Mutational study of a nanobody directed at an Hpt domain

The surface covered by the binder was a largely helical face of an Hpt domain-containing protein from a Gemmatimonadota bacterium, where hydrophobic side chains lay among small polar and basic ones. All structures and outcomes described here were computational predictions, not experimental measurements.

The target sequence was: MTAAFIPSGQPEPEFMARIREMFVEGLPDRLARMRRGLERVEADLREGRPPAAHGVEDLFLAAHSLKGTAPSVGAVDVGWESGRLSETAEDWSPENPPDPDQLTRARSALSRVEQACEAYRSQWAAAQGPPSDSGTDTRSG

The starting nanobody was: QVQLQESGGGLVQAGGSLRLSCAVSGISIFPAAMYWYRQAPGKQRELVAIILDDNKADYADSAKGRFTISRDNTKNTVYLQMDNLKPEDTAVYYCNARAYNGEYWGQGTQVTVSS

Modelled complex:
Amino acid sequence: MTAAFIPSGQPEPEFMARIREMFVEGLPDRLARMRRGLERVEADLREGRPPAAHGVEDLFLAAHSLKGTAPSVGAVDVGWESGRLSETAEDWSPENPPDPDQLTRARSALSRVEQACEAYRSQWAAAQGPPSDSGTDTRSG
Amino acid sequence: QVQLQESGGGLVQAGGSLRLSCAVSGISIFPAAMYWYRQAPGKQRELVAIILDDNKADYADSAKGRFTISRDNTKNTVYLQMDNLKPEDTAVYYCNARAYNGEYWGQGTQVTVSS
Repeated sequence: MTAAFIPSGQPEPEFMARIREMFVEGLPDRLARMRRGLERVEADLREGRPPAAHGVEDLFLAAHSLKGTAPSVGAVDVGWESGRLSETAEDWSPENPPDPDQLTRARSALSRVEQACEAYRSQWAAAQGPPSDSGTDTRSG
Repeated sequence: QVQLQESGGGLVQAGGSLRLSCAVSGISIFPAAMYWYRQAPGKQRELVAIILDDNKADYADSAKGRFTISRDNTKNTVYLQMDNLKPEDTAVYYCNARAYNGEYWGQGTQVTVSS
């Protein structure tokens, strides 16, 4: 059977632009969830407690979800960095807490996810052009 | 393995409604973007609706205002509610999942809208 071929007439450029816009609009909430999760894990461990399950879940599920969705909109770096973060946190639990090296790696990976998300957002805003007046002031002159 | 099973198609009069379902097995839809496509006789397959993992959705202009995509992660199922159907909506409708480990298609369900 022929491999699935998505004809050039699908999706329309305007439709793809709206899909990318939806993705970009959702990034702050996803990043906030990852930050909250990692902060909770760090705080629990600092206080000598096992990490709360919801903290681990916030971090892992948000990163895993972003890894899964980013390819749909061509956000390759976002997908890659989110995947590394989710992989780092995959086995964390109250019964299997991260060690200090894992925490350091996760913090670094989250920073790279944030950077990749901002790079993607900036690239998308530039592709829309000046009349859109994106959240960045990019007007010439 | 991974299987997407569409259902809910059929024959309906113009102005009527249908609800399509796409039951997914073998993979969780939670982290995936889910799509509905359609292909009318003699035409190329076109994207109708998309829903992201955070439930944000969008639609082709031809479907906007009449179709609603939704997902139920607990049932691992995606839906397309189609209202105010028109003869030009007649097509085979396909469910598509784009996940981290691949792209998956259902076999399609026929929707026929008579005038």

Residues were numbered sequentially along each chain, not by an antibody scheme. Each step mutated the best design so far, called the reference. Mutated residues always belonged to the binder, and the residues they touched to the target.

The first step put valine in place of Ile50, threonine in place of Arg98 and phenylalanine in place of Tyr100. In CDR2, Ile50 had rested on Phe15 and Ile19; in CDR3, Arg98 had grazed Gly68 and Ser72, and Tyr100 had lain against His64 and Lys67. The mutant was predicted to bind more avidly and became the reference. Val50 kept both partners, Thr98 settled against Ser72, and Phe100 retained Lys67. Removing an arginine near a basic patch may have helped, although no mutation was tested alone.

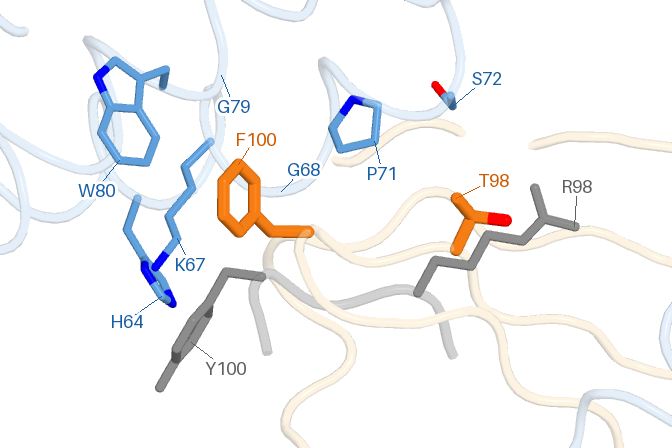
Phenylalanine in place of Tyr100 and threonine in place of Arg98, with old side chains gray, new ones orange, and target residues, including His64, Lys67 and Ser72, blue. In every panel, a dashed line is a polar contact in that particular model; the description keeps to bonds found in a majority of the models.

Next came glycine in place of Leu52, which had touched Met22 and Phe23, and serine in place of Asp53, which had formed a salt bridge with Arg30 and hydrogen bonds with Ser65 and Thr69. Predicted recognition was far poorer, and no reliable binding orientation emerged. CDR2 had probably lost hydrophobic and electrostatic anchors together.

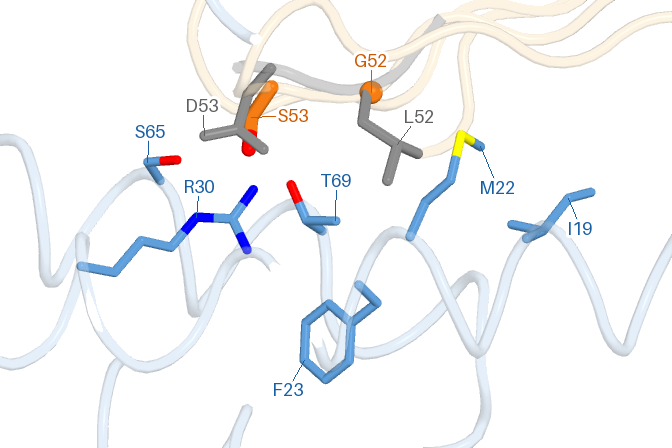
Glycine in place of Leu52 and serine in place of Asp53, overlaid on the earlier pose near target Met22, Phe23 and Arg30.

Serine in place of Asn55 altered a CDR2 residue with no stable target contact. The modelled binder performed like the reference, which was retained. Ser55 also found no partner, and a lost contact between binder Trp105 and target Pro7 apparently mattered little.

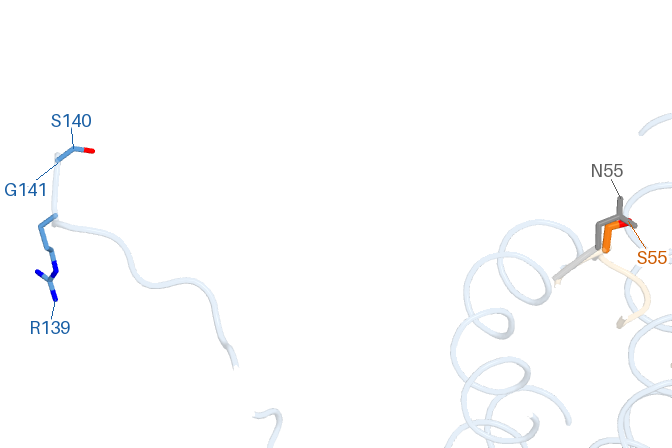
Serine in place of Asn55, with target Arg139, Ser140 and Gly141.

Aspartate was then tried in place of the same unengaged Asn55. The interface was predicted to bind no differently, and the mutation was set aside. Asp55 stayed free, suggesting a peripheral position, although the backbone of binder Pro31 lost a hydrogen bond to target Thr69.

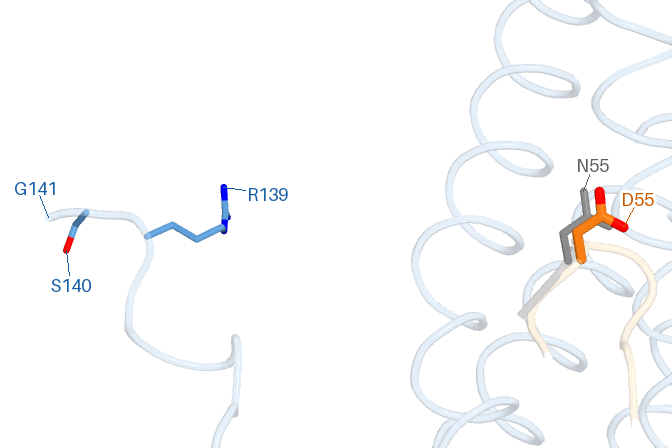
Aspartate in place of Asn55, with target Arg139, Ser140 and Gly141.

The fifth step combined leucine in place of Phe30, which had covered Leu61, His64 and Ser65 from CDR1, with proline in place of Tyr59, whose backbone had hydrogen-bonded to Arg18. This yielded a far looser predicted binder that could not be placed with confidence. Either the lost aromatic surface or proline's constraint on the backbone could have been responsible.

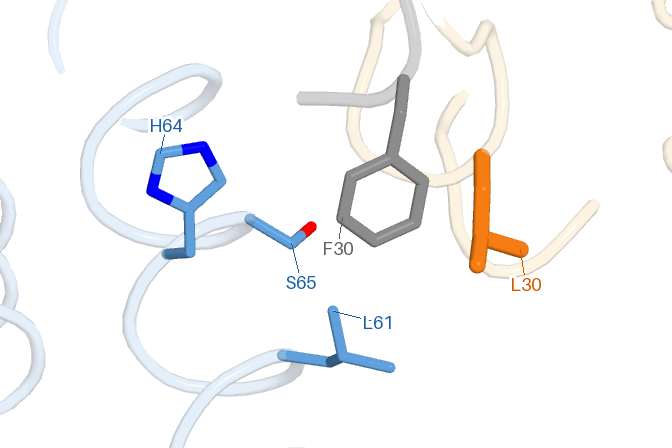
Leucine in place of Phe30, with target Leu61, His64 and Ser65.

CDR2 next received arginine in place of Lys56, glycine in place of Asp58 and phenylalanine in place of Tyr59. Lys56 had touched Met22, while Asp58 had nestled against Phe15, Arg18 and Met22 and formed a salt bridge with Arg18, the partner of Tyr59's backbone. The change seemed to hurt predicted binding. Arg56 kept Met22, reached Glu25 and paired with Asp29, and Phe59 preserved the backbone bond, but Gly58 only brushed Phe15 and Met22. The new salt bridge apparently could not replace the old.

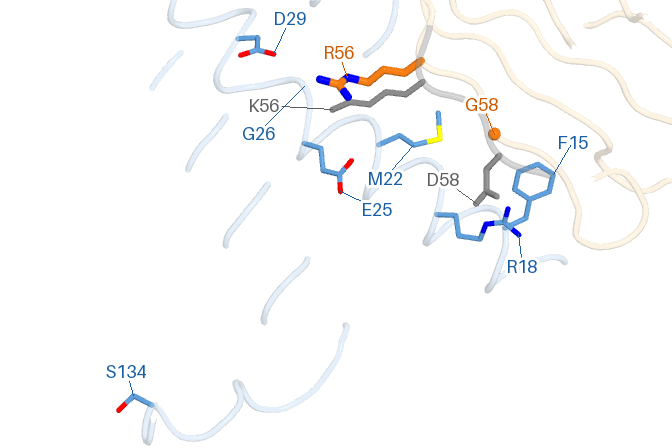
Arginine in place of Lys56 and glycine in place of Asp58, with target Phe15, Arg18, Met22 and Asp29.

The seventh step put asparagine in place of Tyr35, tyrosine in place of Asn55 and tryptophan in place of Ala57. Tyr35 had lightly touched Ile19 and Ser72, Asn55 had been free, and Ala57 had grazed Met22. The mutant was expected to bind far less avidly. No dependable complex was obtained, and such light contacts did not explain the loss.

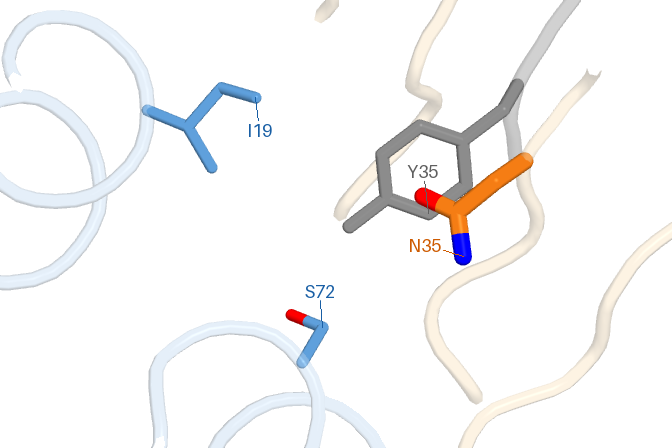
Asparagine in place of Tyr35, with target Ile19 and Ser72.

Threonine in place of the free Asn55 was then paired with serine in place of Thr98, which had rested on Ser72. Computed recognition was far poorer. Thr55 remained free, Ser98 merely skimmed Gly68, and CDR1 lost its Phe30 contact with target Ser65 and its backbone bonds to target Thr69. The earlier tolerance at position 55 cast suspicion on the methyl group lost at 98, without proving it responsible.

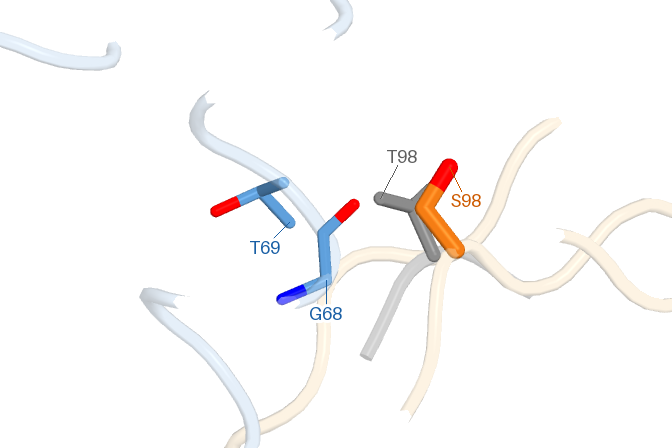
Serine in place of Thr98, with the old binder overlaid on the new pose near target Gly68 and Thr69.

The ninth step introduced serine in place of Asp53, leucine in place of Phe100 and arginine in place of Tyr104. Asp53 had paired with Arg30, Phe100 had leaned on Lys67, and Tyr104 had lacked a steady partner. The modelled binder underperformed the reference. Ser53 hydrogen-bonded to Arg30, Ser65 and Thr69, while Leu100 and Arg104 held no contact. Losing both charge and ring plausibly outweighed a salt bridge gained between binder Asp61 and target Arg18.

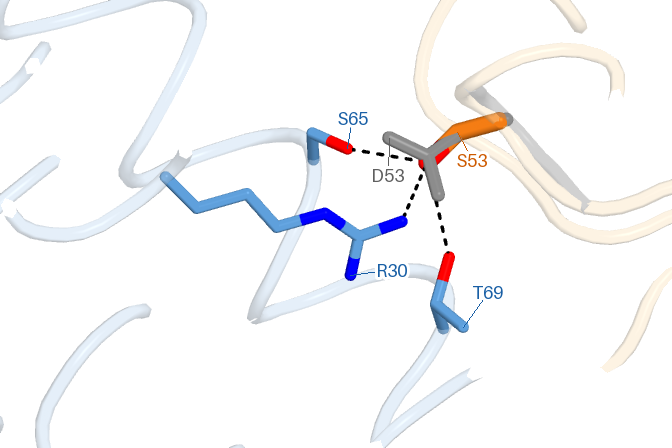
Serine in place of Asp53, with target Arg30, Ser65 and Thr69.

Glutamate in place of Asp53, the partner of Arg30, Ser65 and Thr69, was tried with tyrosine in place of Lys56, which had lain on Met22. The interface was predicted to bind far worse, and its geometry was uncertain. Because position 53 stayed acidic, its added length or the bulky ring at 56 seemed the likelier cause.

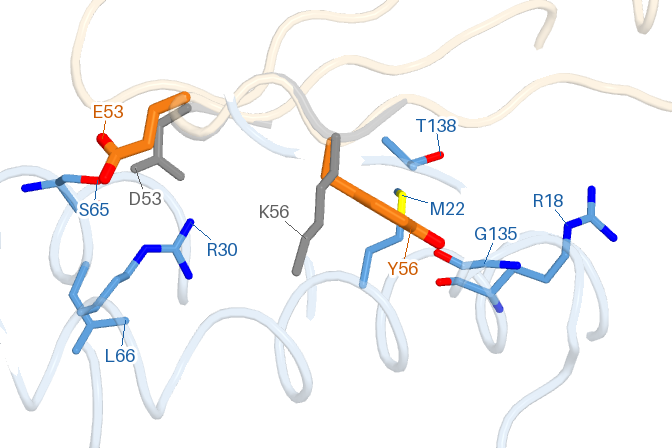
Glutamate in place of Asp53 and tyrosine in place of Lys56, overlaid on the earlier pose near target Met22, Arg30 and Ser65.

Histidine in place of Asp58 changed only the residue lodged among Phe15, Arg18 and Met22. It yielded a far looser predicted binder with no trustworthy placement. A larger, mostly neutral ring presumably could neither fit the site nor sustain the salt bridge to Arg18.

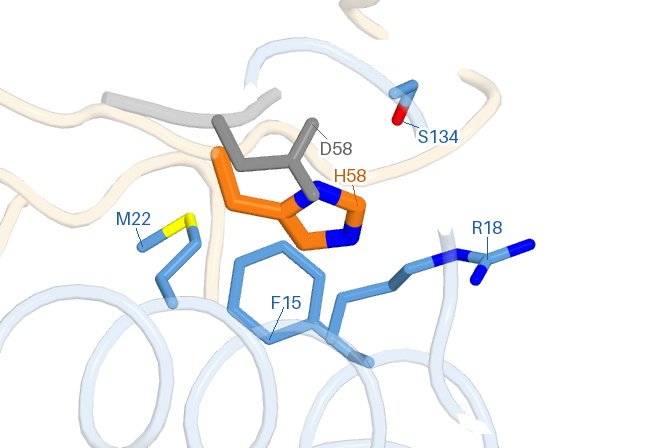
Histidine in place of Asp58, with target Phe15, Arg18 and Met22.

Threonine in place of Tyr35, which had just reached Ile19 and Ser72, was also tested alone. The change seemed to hurt predicted binding greatly. Thr35 made no lasting contact, but so small a loss explained little; the tyrosine may have supported neighbouring binder side chains.

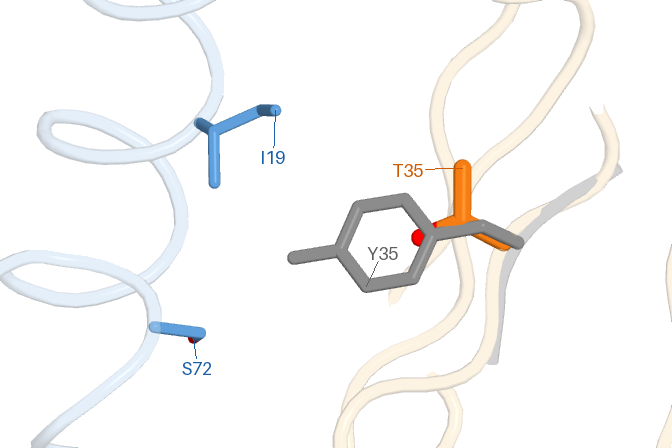
Threonine in place of Tyr35, with target Ile19 and Ser72.

The thirteenth step put tyrosine in place of Pro31 and asparagine in place of Phe100. Pro31 had touched His64 and Ser65 and bonded through its backbone to Thr69, while Phe100 had met Lys67. The mutant was expected to bind much as the reference did and was not kept. Tyr31 covered Leu61, His64 and Ser65, the very contacts that binder Phe30 lost, and Asn100 hydrogen-bonded to His64. Gains and losses appeared to cancel.

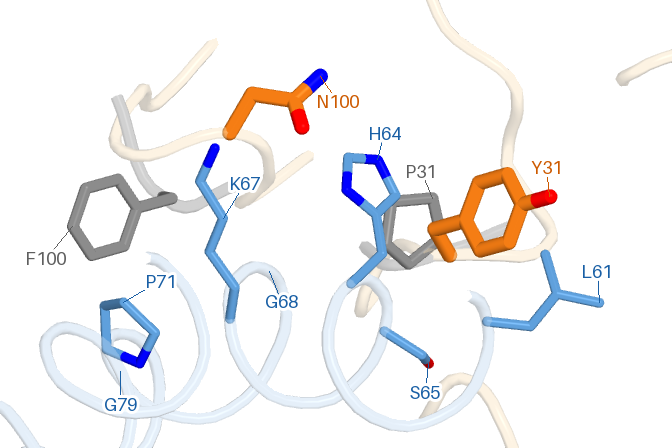
Tyrosine in place of Pro31 and asparagine in place of Phe100, with target Leu61, His64, Ser65 and Lys67.

Alanine in place of Pro31 revisited that site beside His64, Ser65 and Thr69. Predicted recognition was better, and this variant became the reference. Ala31 kept only His64, so the contacts did not explain the gain; a small, less constrained residue may have let CDR1 settle more comfortably.

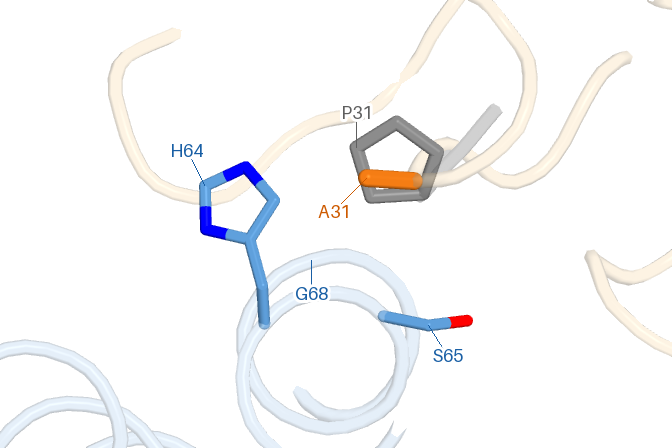
Alanine in place of Pro31, with target His64, Ser65 and Gly68.

Phenylalanine in place of Ala33, which had scarcely reached Thr69 and Ser72, came with glycine in place of Asn101, which had no stable partner. The modelled binder far outperformed the reference and replaced it. Phe33 lay against Ile19, Thr69, Ser72 and Val73, while Gly101 brushed Pro71. Binder Thr98 traded packing for a hydrogen bond to target Ser72, and binder Phe100 gained target His64. The ring probably filled a hollow between helices, although the glycine may also have helped CDR3 adjust.

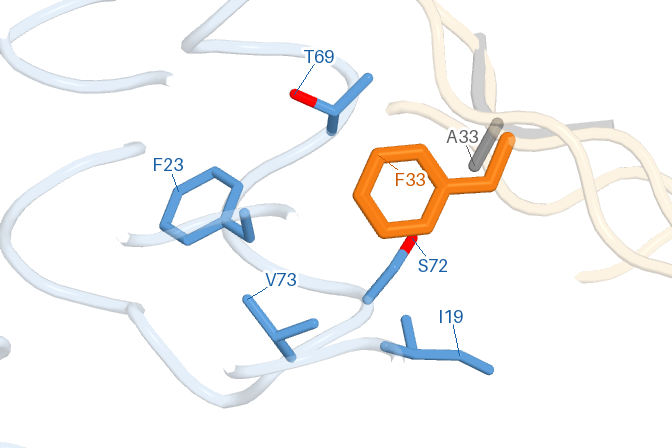
Phenylalanine in place of Ala33, with target Ile19, Thr69, Ser72 and Val73.

The next step put leucine in place of Ala31, threonine in place of Lys56 and glycine in place of Asp58. Ala31 had by then only skimmed His64, Ser65, Gly68 and Thr69, Lys56 had touched Met22, and Asp58 had paired with Arg18. The mutant was predicted to bind far less avidly. Leu31 pressed on His64 and Ser65 and Thr56 kept Met22, but target Arg18 lost both its salt bridge and its bond to binder Tyr59. As before, the missing aspartate was a likely contributor.

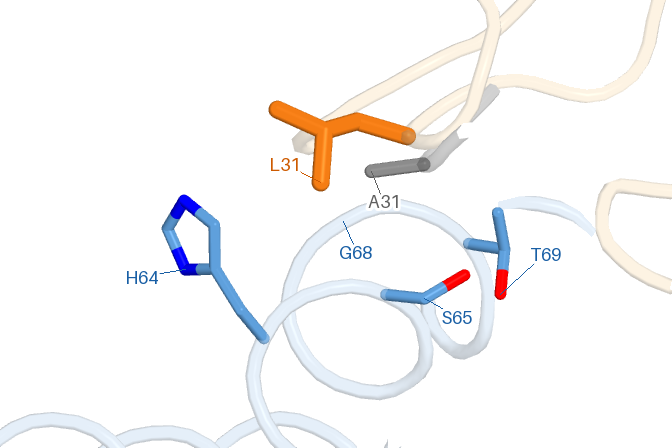
Leucine in place of Ala31, with target His64, Ser65, Gly68 and Thr69.

Methionine in place of the lightly engaged Ala31 was combined with leucine in place of Phe33, which had spanned Ile19, Thr69, Ser72 and Val73, and glutamate in place of Asp53, which had engaged Arg30, Ser65 and Thr69. Computed recognition was poorer. Met31 touched His64 and Ser65, but Leu33 lost Ile19 and Val73. Glu53 kept only its salt bridge to Arg30, while binder Asp54 lost its own. A less filled hollow and an overlong acid may both have contributed.

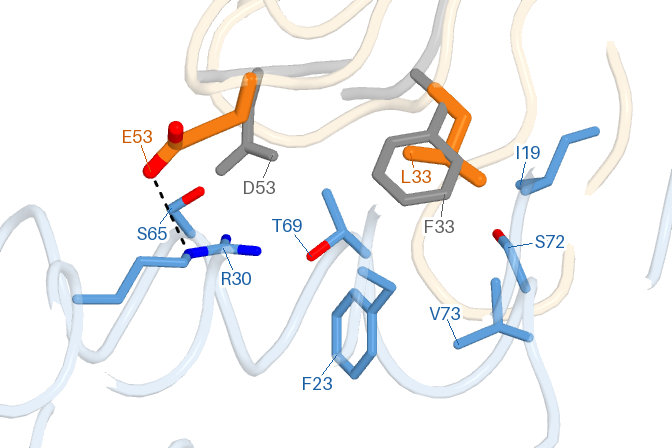
Leucine in place of Phe33 and glutamate in place of Asp53, with target Ile19, Arg30, Thr69 and Val73.

Leucine in place of Phe33, in that same hollow, was also tried with tryptophan in place of Leu52, which had touched Met22 and Phe23, and tyrosine in place of Asp54, which had paired with Arg30. The modelled binder fell far short of the reference. Leu33 made only glancing contacts, while Trp52 kept its predecessor's partners and spread onto Ile19, Thr69 and Val73. Tyr54 hydrogen-bonded to the Met22 backbone and rested on Gly26 and Arg30. The added packing apparently did not repay the loss of the phenyl ring and salt bridge.

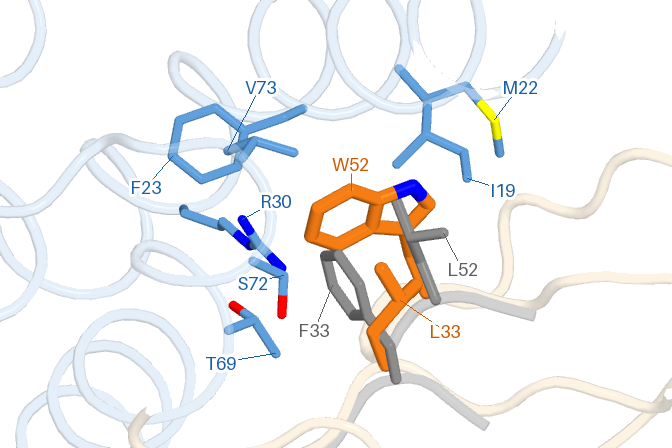
Tryptophan in place of Leu52 and leucine in place of Phe33, with target Ile19, Met22, Phe23, Thr69 and Val73.

The best design was that of the fifteenth step, carrying Ala31, Phe33, Val50, Thr98, Phe100 and Gly101. It was predicted to bind far better than the starting nanobody, through a confidently modelled interface.

Its sequence was: QVQLQESGGGLVQAGGSLRLSCAVSGISIFAAFMYWYRQAPGKQRELVAVILDDNKADYADSAKGRFTISRDNTKNTVYLQMDNLKPEDTAVYYCNATAFGGEYWGQGTQVTVSS

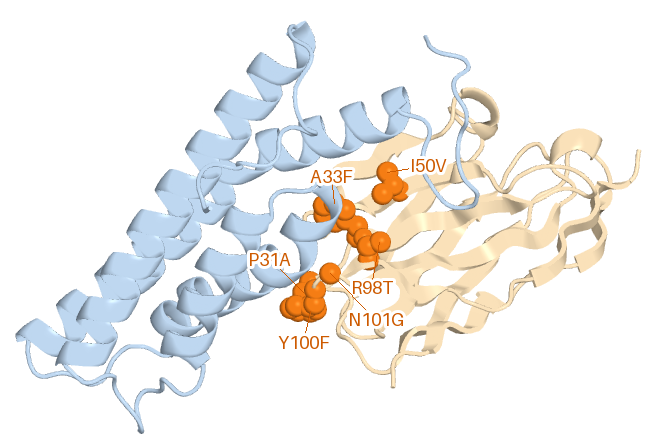
The final complex, with the target pale blue, the binder pale orange and side chains that differ from the start as orange spheres.

Overall, the predictions favored a hydrophobic centre flanked by short acids. Binder Phe33, Leu47, Val50 and Leu52 covered the target's Phe15, Ile19, Met22, Phe23 and Val73, while aspartates at 53 and 54 met target Arg30 and another at 58 met target Arg18. Along the target helix from Leu61 to Ser72, the favored binder offered aromatic rings at 30 and 100, alanine at 31 and threonine at 98, with glycine at 101. Position 55 tolerated serine or aspartate. The clearest mutations to avoid were histidine in place of Asp58 and threonine in place of Tyr35; combined mutations also argued against shrinking Phe33, greatly resizing Leu52, or changing the charge or length of Asp53.